Designing a minibinder for the neurocan Link domain

The target is the Link domain of mouse neurocan core protein: GGEVFYVGPARRLTLAGARAQCQRQGAALASVGQLHLAWHEGLDQCDPGWLADGSVRYPIQTPRRRCGGPAPGVRTVYRFANRTGFPAPGARFDAYCFR

The starting design is a 94-residue minibinder: MKVAIFEFFAILKHPEDLDKLVRAVEESVKEYGASITVEQPSEGYTVLRARLNEPVSEEKAKEIERRIKEKAKKEGIKVLFSDLELVNEDEEEQ

Predicted complex (target, then binder):
């Protein structure tokens, strides 16, 4: 087993940058499933971050203003591109890593 | 009408429950067709994502989500989280 952890550097990351950042920490970008399992285990982080599949998501236990919308869960950011949850790789977000 | 995307995170008690969950989804979206992907991040845990091939109303999408959860529950599958997103295929982003 491993763990999912959040990486929020001072400068936000492109997809390639996020992948590299996780690698520098001995990890990889987390998969969607890994993030869901981490959320189930209590992970609550207000900031969107890249996942291995190129989607951008954040795990919310307690919905709050400007964080997670109306409901708890692994929320997908749909505000970019064709609203599929997969922003252009050059867009900048934080990251969720898995090791 | 919009493209509906469903995502389910579930606990499976037995290996064969995956086929039951997939069938529950397929039966519930039969009229529209769907692209279905599955990930199992750990033993007994499954994430299933389904994107409908045809647009539907918000009311119909919510009914489909409810039906899938009901079918899963009848099969003993515990759905820990479900999400329904409604998106326009040609919506632009800034």
């Amino acid at each position: 087993g491993g763990e999912v952890f959040y990486v929020g550097p001072a400068r936000r990351l492109t997809l390639a940058g996020a992948r590299a950042q996780c690698q520098r920490q001995g990890a990889a970008l987390a998969s969607v499933g890994q993030l869901h399992l981490a959320w189930h285990e209590g992970l609550d982080q207000c900031d969107p971050g890249w996942l291995a599949d190129g989607s951008v998501r954040y795990p919310i236990q307690t919905p709050r203003r400007r964080c997670g919308g109306p409901a708890p869960g692994v929320r997908t950011v749909y505000r970019f591109a064709n609203r599929t949850g997969f922003p252009a790789p050059g867009a900048r977000f934080d990251a969720y890593c898995f090791r | 009408m919009k493209v509906a995307i469903f995502e389910f995170f579930a606990i499976l008690k037995h290996p064969e429950d995956l086929d039951k969950l997939v069938r529950a989804v397929e039966e519930s979206v039969k009229e529209y067709g769907a692209s279905i992907t599955v990930e199992q991040p750990s033993e007994g845990y499954t994430v299933l994502r389904a994107r409908l091939n045809e647009p539907v109303s918000e009311e119909k999408a919510k009914e489909i989500e409810r039906r899938i959860k009901e079918k899963a529950k009848k099969e003993g599958i515990k759905v820990l989280f479900s999400d329904l997103e409604l998106v326009n295929e040609d919506e632009e982003e800034q």

The binder lays its sheet across a target helix bearing Gly33, His36, Leu37 and His40, with target Arg57 and Tyr78 also in reach. All structures and binding outcomes here are computed, not measured. Below, target residues are marked as such; all others are the binder's.

Round 1. Glu85, on the fourth strand, rests against target Tyr78. What does E85N do?

Result: It is predicted to be slightly helpful and gives the current lead. Asn85 keeps the contact, so shedding the charge may be what helps.

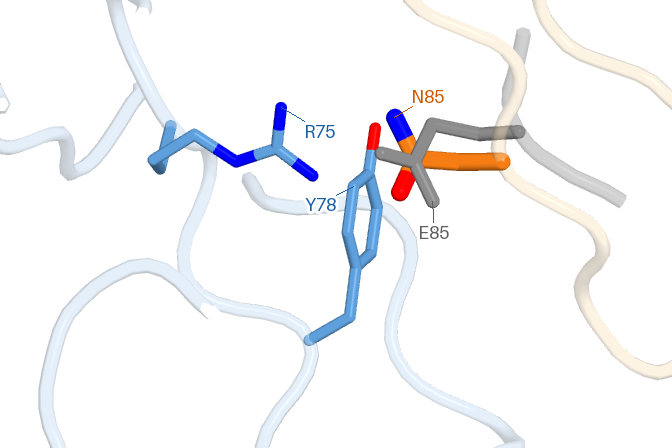
E85N beside target Arg75 and Tyr78, with the old side chain gray, the new orange and target residues blue. Throughout, dashed lines are the polar contacts of just the one model drawn; the text follows the consensus of the predictions, so the two can differ.

Round 2. What about D19E/R49T/K62E? The helical Asp19 and Lys62 make no lasting contact, while Arg49, in the sheet, touches target Phe86 near target Arg57.

Result: The set is predicted to be harmless but is not kept. Thr49 makes no steady contact, so lost packing may offset relief from charge repulsion.

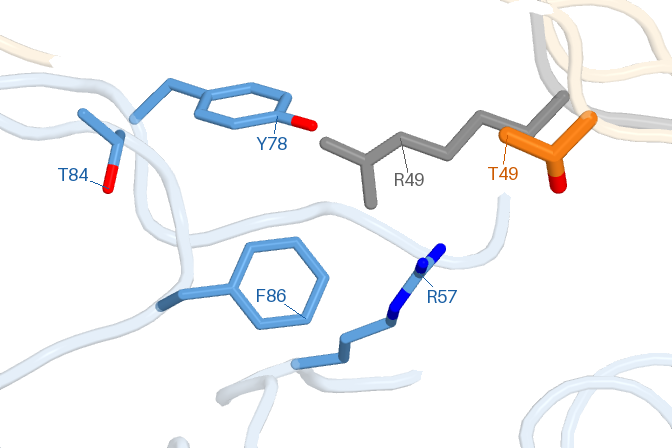
R49T with target Arg57 and Phe86.

Round 3. Phe81, on the fourth strand, nestles against target His36, Trp39, Pro72 and Gly73. How does F81D fare?

Result: Predicted affinity decreases. The binder shifts and Asp81 hydrogen-bonds to target His36, probably a poor exchange here for broad aromatic packing.

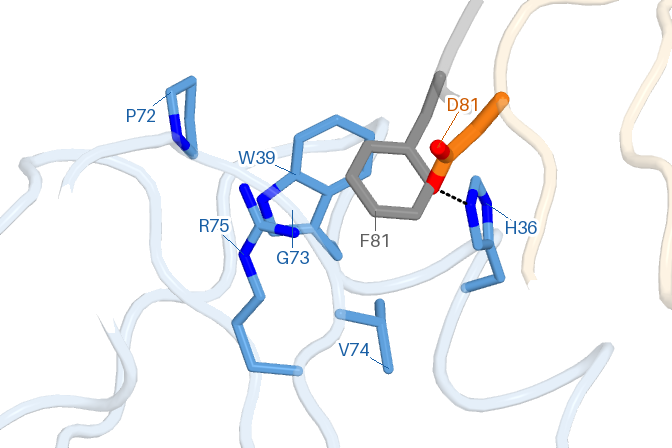
F81D with target His36, Trp39, Pro72 and Gly73.

Round 4. What if the same ring is replaced within K62E/F81D/E89P, where Lys62 and the tail's Glu89 lack steady contacts?

Result: This is predicted to be tolerated, and the current lead stays. Asp81 again bonds to target His36, and Glu62 forms a salt bridge with target Arg83, perhaps compensating for the ring.

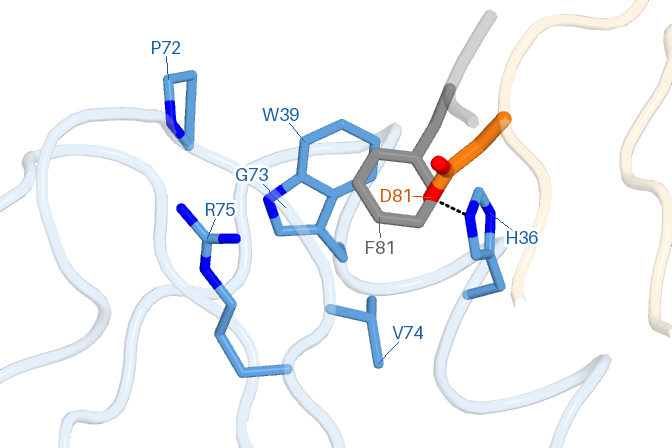
F81D with target His36, Trp39 and Val74.

Round 5. Glu7, on the first strand, bonds to target His36 and Arg57, and loop residue Pro41 touches target Gly33. What happens when both change alongside Phe81 in E7D/P41V/F81K?

Result: The combination is predicted to be severely damaging. No reliable binding arrangement emerges, so contacts cannot identify the cause.

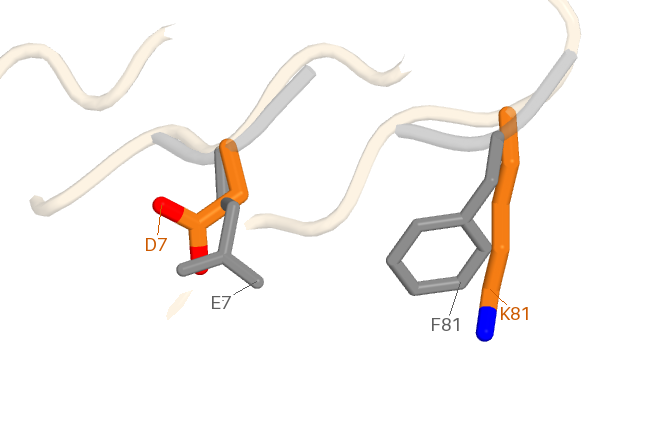
F81K and E7D, with the old binder overlaid on the new pose and no target residue near enough to draw.

Round 6. How does K13P/P41V/F81K compare, sparing Glu7 and changing Lys13, a loop residue without steady contacts?

Result: Predicted affinity again falls far below the current lead's, and placement is uncertain. The shared P41V/F81K pair is the likely cause.

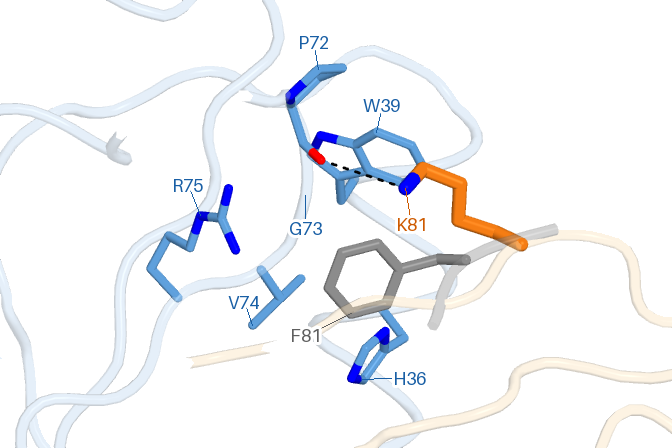
F81K with target His36, Trp39 and Pro72.

Round 7. Ser42, in a loop, grazes target Leu37. Does S42A matter?

Result: It is predicted to be harmless and is not adopted. Alanine makes the same faint contact, suggesting that the hydroxyl contributes little.

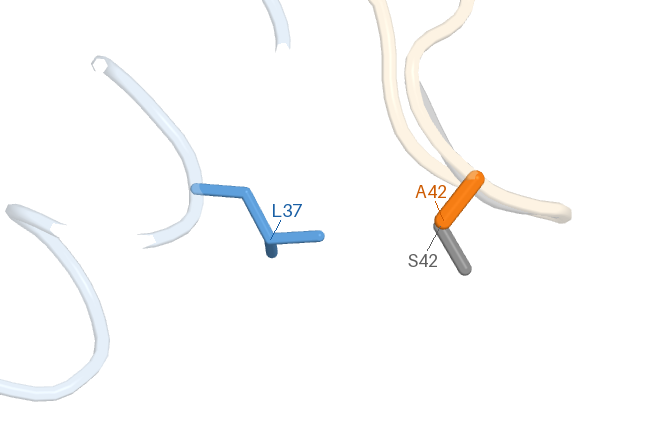
S42A with target Leu37.

Round 8. Phe9, on the first strand, lies against target His36, Leu37, Trp39 and His40. What comes of enlarging it, Pro41 and Phe81 through F9Y/P41L/F81W?

Result: This is predicted to weaken binding greatly. The binder cannot be placed reliably; crowding is one possible explanation.

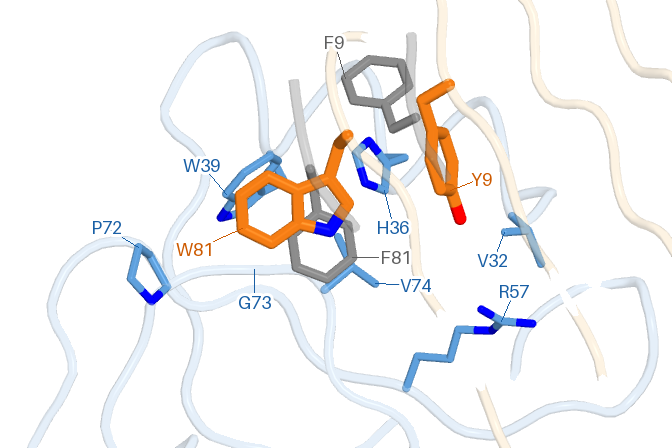
F81W and F9Y with target His36, Trp39 and Arg57.

Round 9. F9L/P41A/D83Y shrinks Phe9 and Pro41, both against the target helix, and replaces Asp83, a strand residue salt-bridged to target Arg75. What follows?

Result: The set is predicted to be very harmful, leaving no trustworthy pose. Lost packing and lost charge pairing could both contribute.

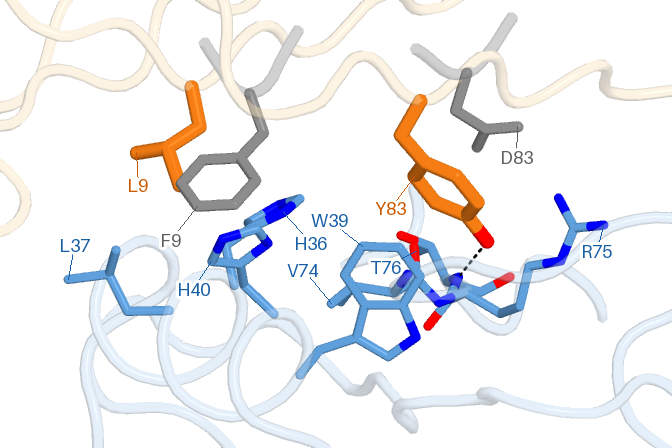
D83Y and F9L with target His36, His40 and Arg75.

Round 10. In the sheet, Ile5 has no steady partner and Arg49 touches target Phe86, while the tail's Asn88 brushes target Ala81. What does I5L/R49I/N88G do?

Result: Predicted affinity decreases. Leu5 meets target Thr84 and Ile49 meets target Val32, but the binder shifts. Losing Glu7's bond to target His36 and Phe9's contact with target His40 may outweigh those gains.

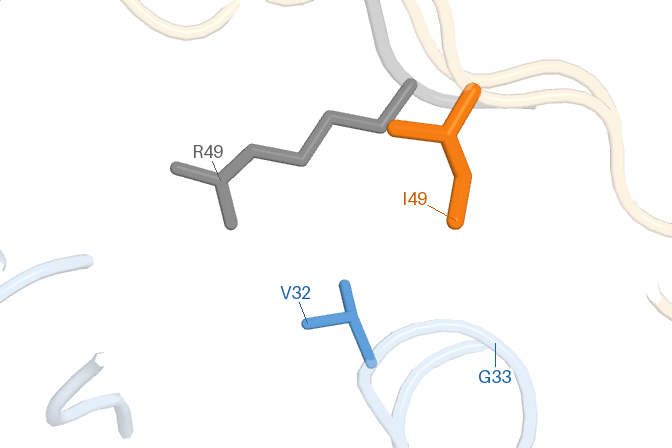
R49I with target Val32 and Gly33, the old binder overlaid on the new pose.

Round 11. K62E/F81D/E93P removes the ring beside target His36 and Trp39 and changes Lys62 and the tail's Glu93, neither in steady contact. How does it fare?

Result: It is predicted to be slightly advantageous and becomes the current lead. In a shifted pose, Asp81 bonds to target His36 and Pro93 lies against target Phe86, while Glu62 has no steady partner. Only the proline's location differs from round 4, so its ring meeting an aromatic face may supply the edge.

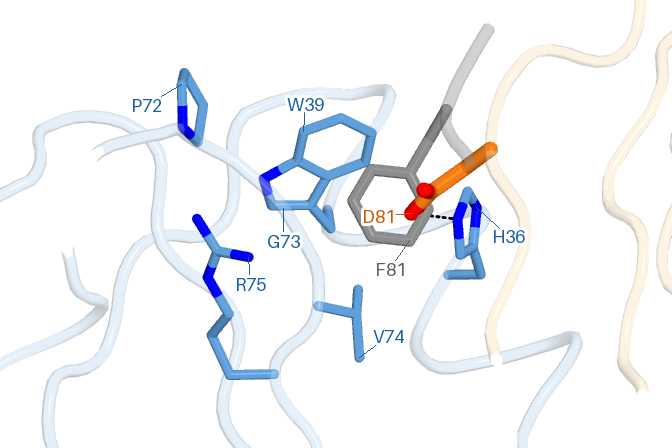
F81D with target His36, Trp39 and Arg75.

Round 12. Pro41 now touches target Gly33, Gln34 and Leu37. Tyr45, on the third strand, hydrogen-bonds to target His36, and Asn85 meets target Phe86. What about P41Q/Y45H/N85I?

Result: It is predicted to be harmful. Gln41 keeps its neighbours and Ile85 adds target Thr76, but His45 loses target His36 and Asp83 loses a salt bridge to target Arg57. Those polar losses may be responsible.

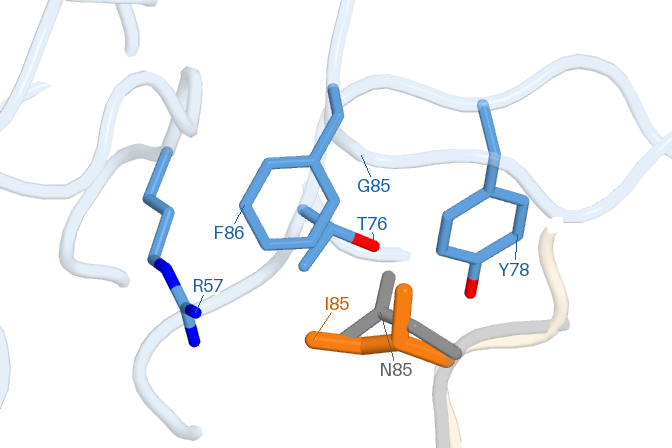
N85I with target Thr76 and Phe86.

Round 13. Leu84, on the fourth strand, skims target Tyr78, while helical Lys60 and the tail's Glu92 lack steady contacts. What does K60R/L84V/E92G do?

Result: It is predicted to strengthen binding and is carried forward. Of the new residues, only Gly92 even brushes the target, at its Phe86, which Ile5 now also contacts. These small changes do not clearly explain the gain.

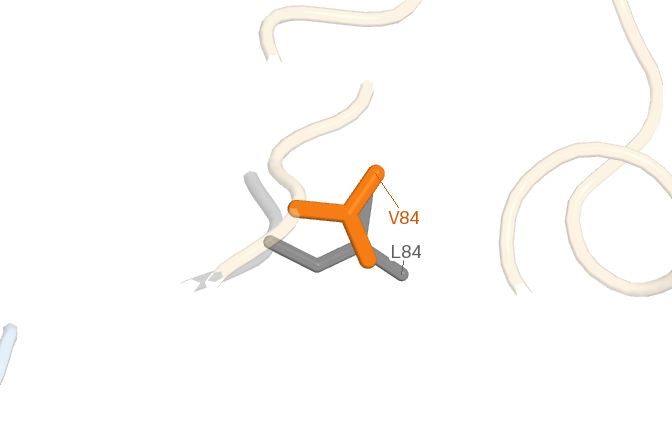
L84V, with no target residue near enough to draw.

Round 14. Tyr45 covers target His36, Leu37 and His40. Asn85 bonds to target Gly85's backbone, and nearby Val87 touches target Thr84 and Phe86. What follows from Y45L/N85E/V87I?

Result: Predicted affinity decreases. Glu85 adds hydrogen bonds to target Tyr78 and Thr84, but Leu45 and Ile87 hardly reach the target, which probably costs more.

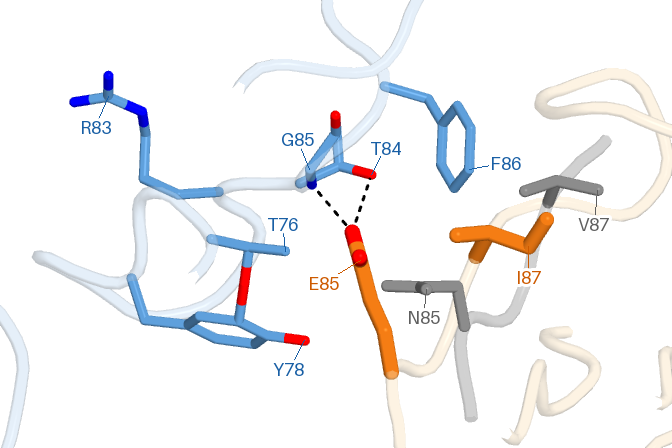
N85E and V87I with target Tyr78, Thr84 and Phe86.

Round 15. Asp81 now only grazes target His36, Asn85 bonds to target Gly85, and Gly92 brushes target Phe86. How does D81F/N85E/G92A fare?

Result: It is predicted to be tolerated but is not kept. Phe81 contacts target His36 and Gly73, and Glu85 adds a bond to target Thr84. The shifted pose costs Tyr45 its bond to target His36's backbone, so gains and losses may cancel.

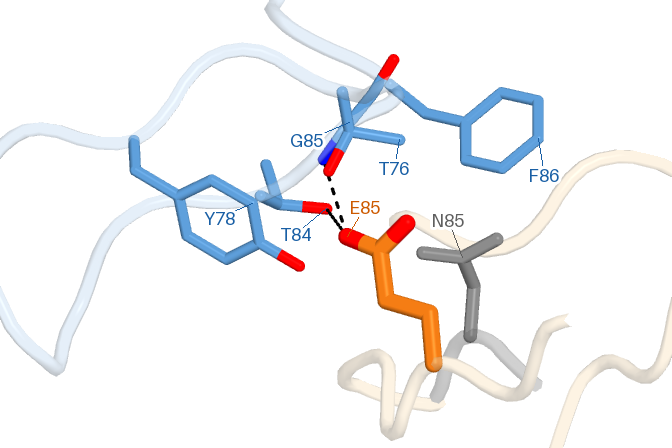
N85E with target Thr84, Gly85 and Phe86.

Round 16. Helical Val22 and loop residue Asn53 have no steady contacts, and Ser42 grazes target Leu37. What does V22I/S42A/N53K do?

Result: Predicted affinity increases, and the set is kept. The new residues add no contacts, but Phe9 gains target Trp39 and His40, and Val47 gains target His36. S42A alone is neutral in an earlier lead, so the other substitutions may act indirectly.

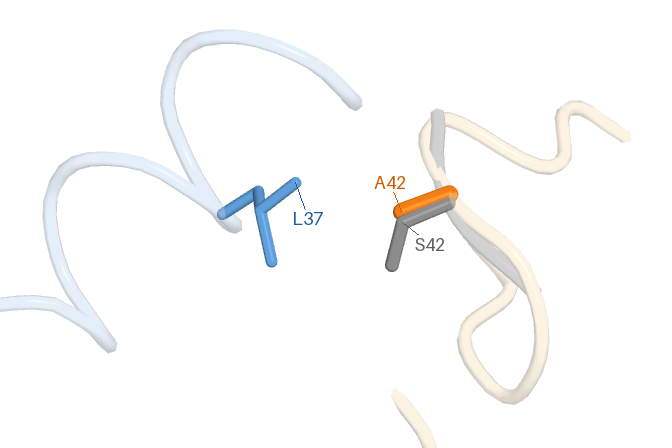
S42A with target Leu37.

The best design carries V22I/S42A/N53K/K60R/K62E/F81D/L84V/E85N/E92G/E93P. Its interface is confidently modelled, and it is predicted to bind far more strongly than the start: MKVAIFEFFAILKHPEDLDKLIRAVEESVKEYGASITVEQPAEGYTVLRARLKEPVSEERAEEIERRIKEKAKKEGIKVLDSDVNLVNEDEGPQ

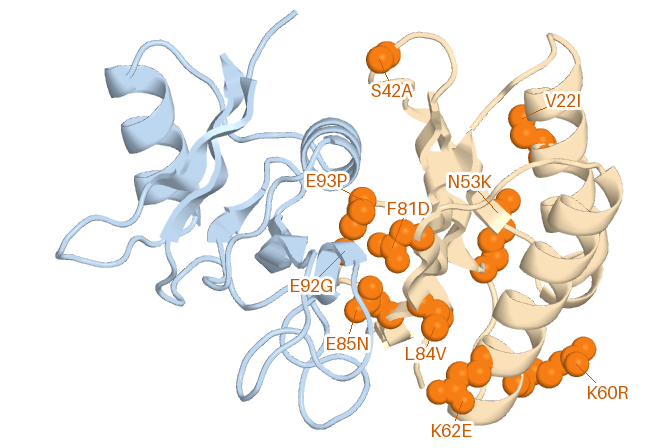
The final complex, with the target pale blue, the binder pale orange and side chains that differ from the start as orange spheres.

The predictions favor a sheet that covers the target helix: aromatic Phe9 against target His36, Trp39 and His40, Tyr45 against target Leu37 and His40, and compact Pro41 over target Gly33. Every round replacing one of these is predicted to be harmful, although none changes alone. Around them, acidic Glu7 pairs with target Arg57, Glu39 bonds to target Ser31, and basic Arg49 pairs with target Asp53.

Along the target's loop, the final model places acidic Glu65 and Asp83 by target Arg79, and nonpolar Ile5 and Pro93 on target Phe86. Neutral, polar Asn85 is slightly favored over glutamate when tested alone. Position 81 accepts phenylalanine, or aspartate with suitable accompanying substitutions. The predictions argue against F81D alone, against lysine or tryptophan there combined with a Pro41 replacement, and against trading aromatic coverage of the helix for hydrogen bonds elsewhere.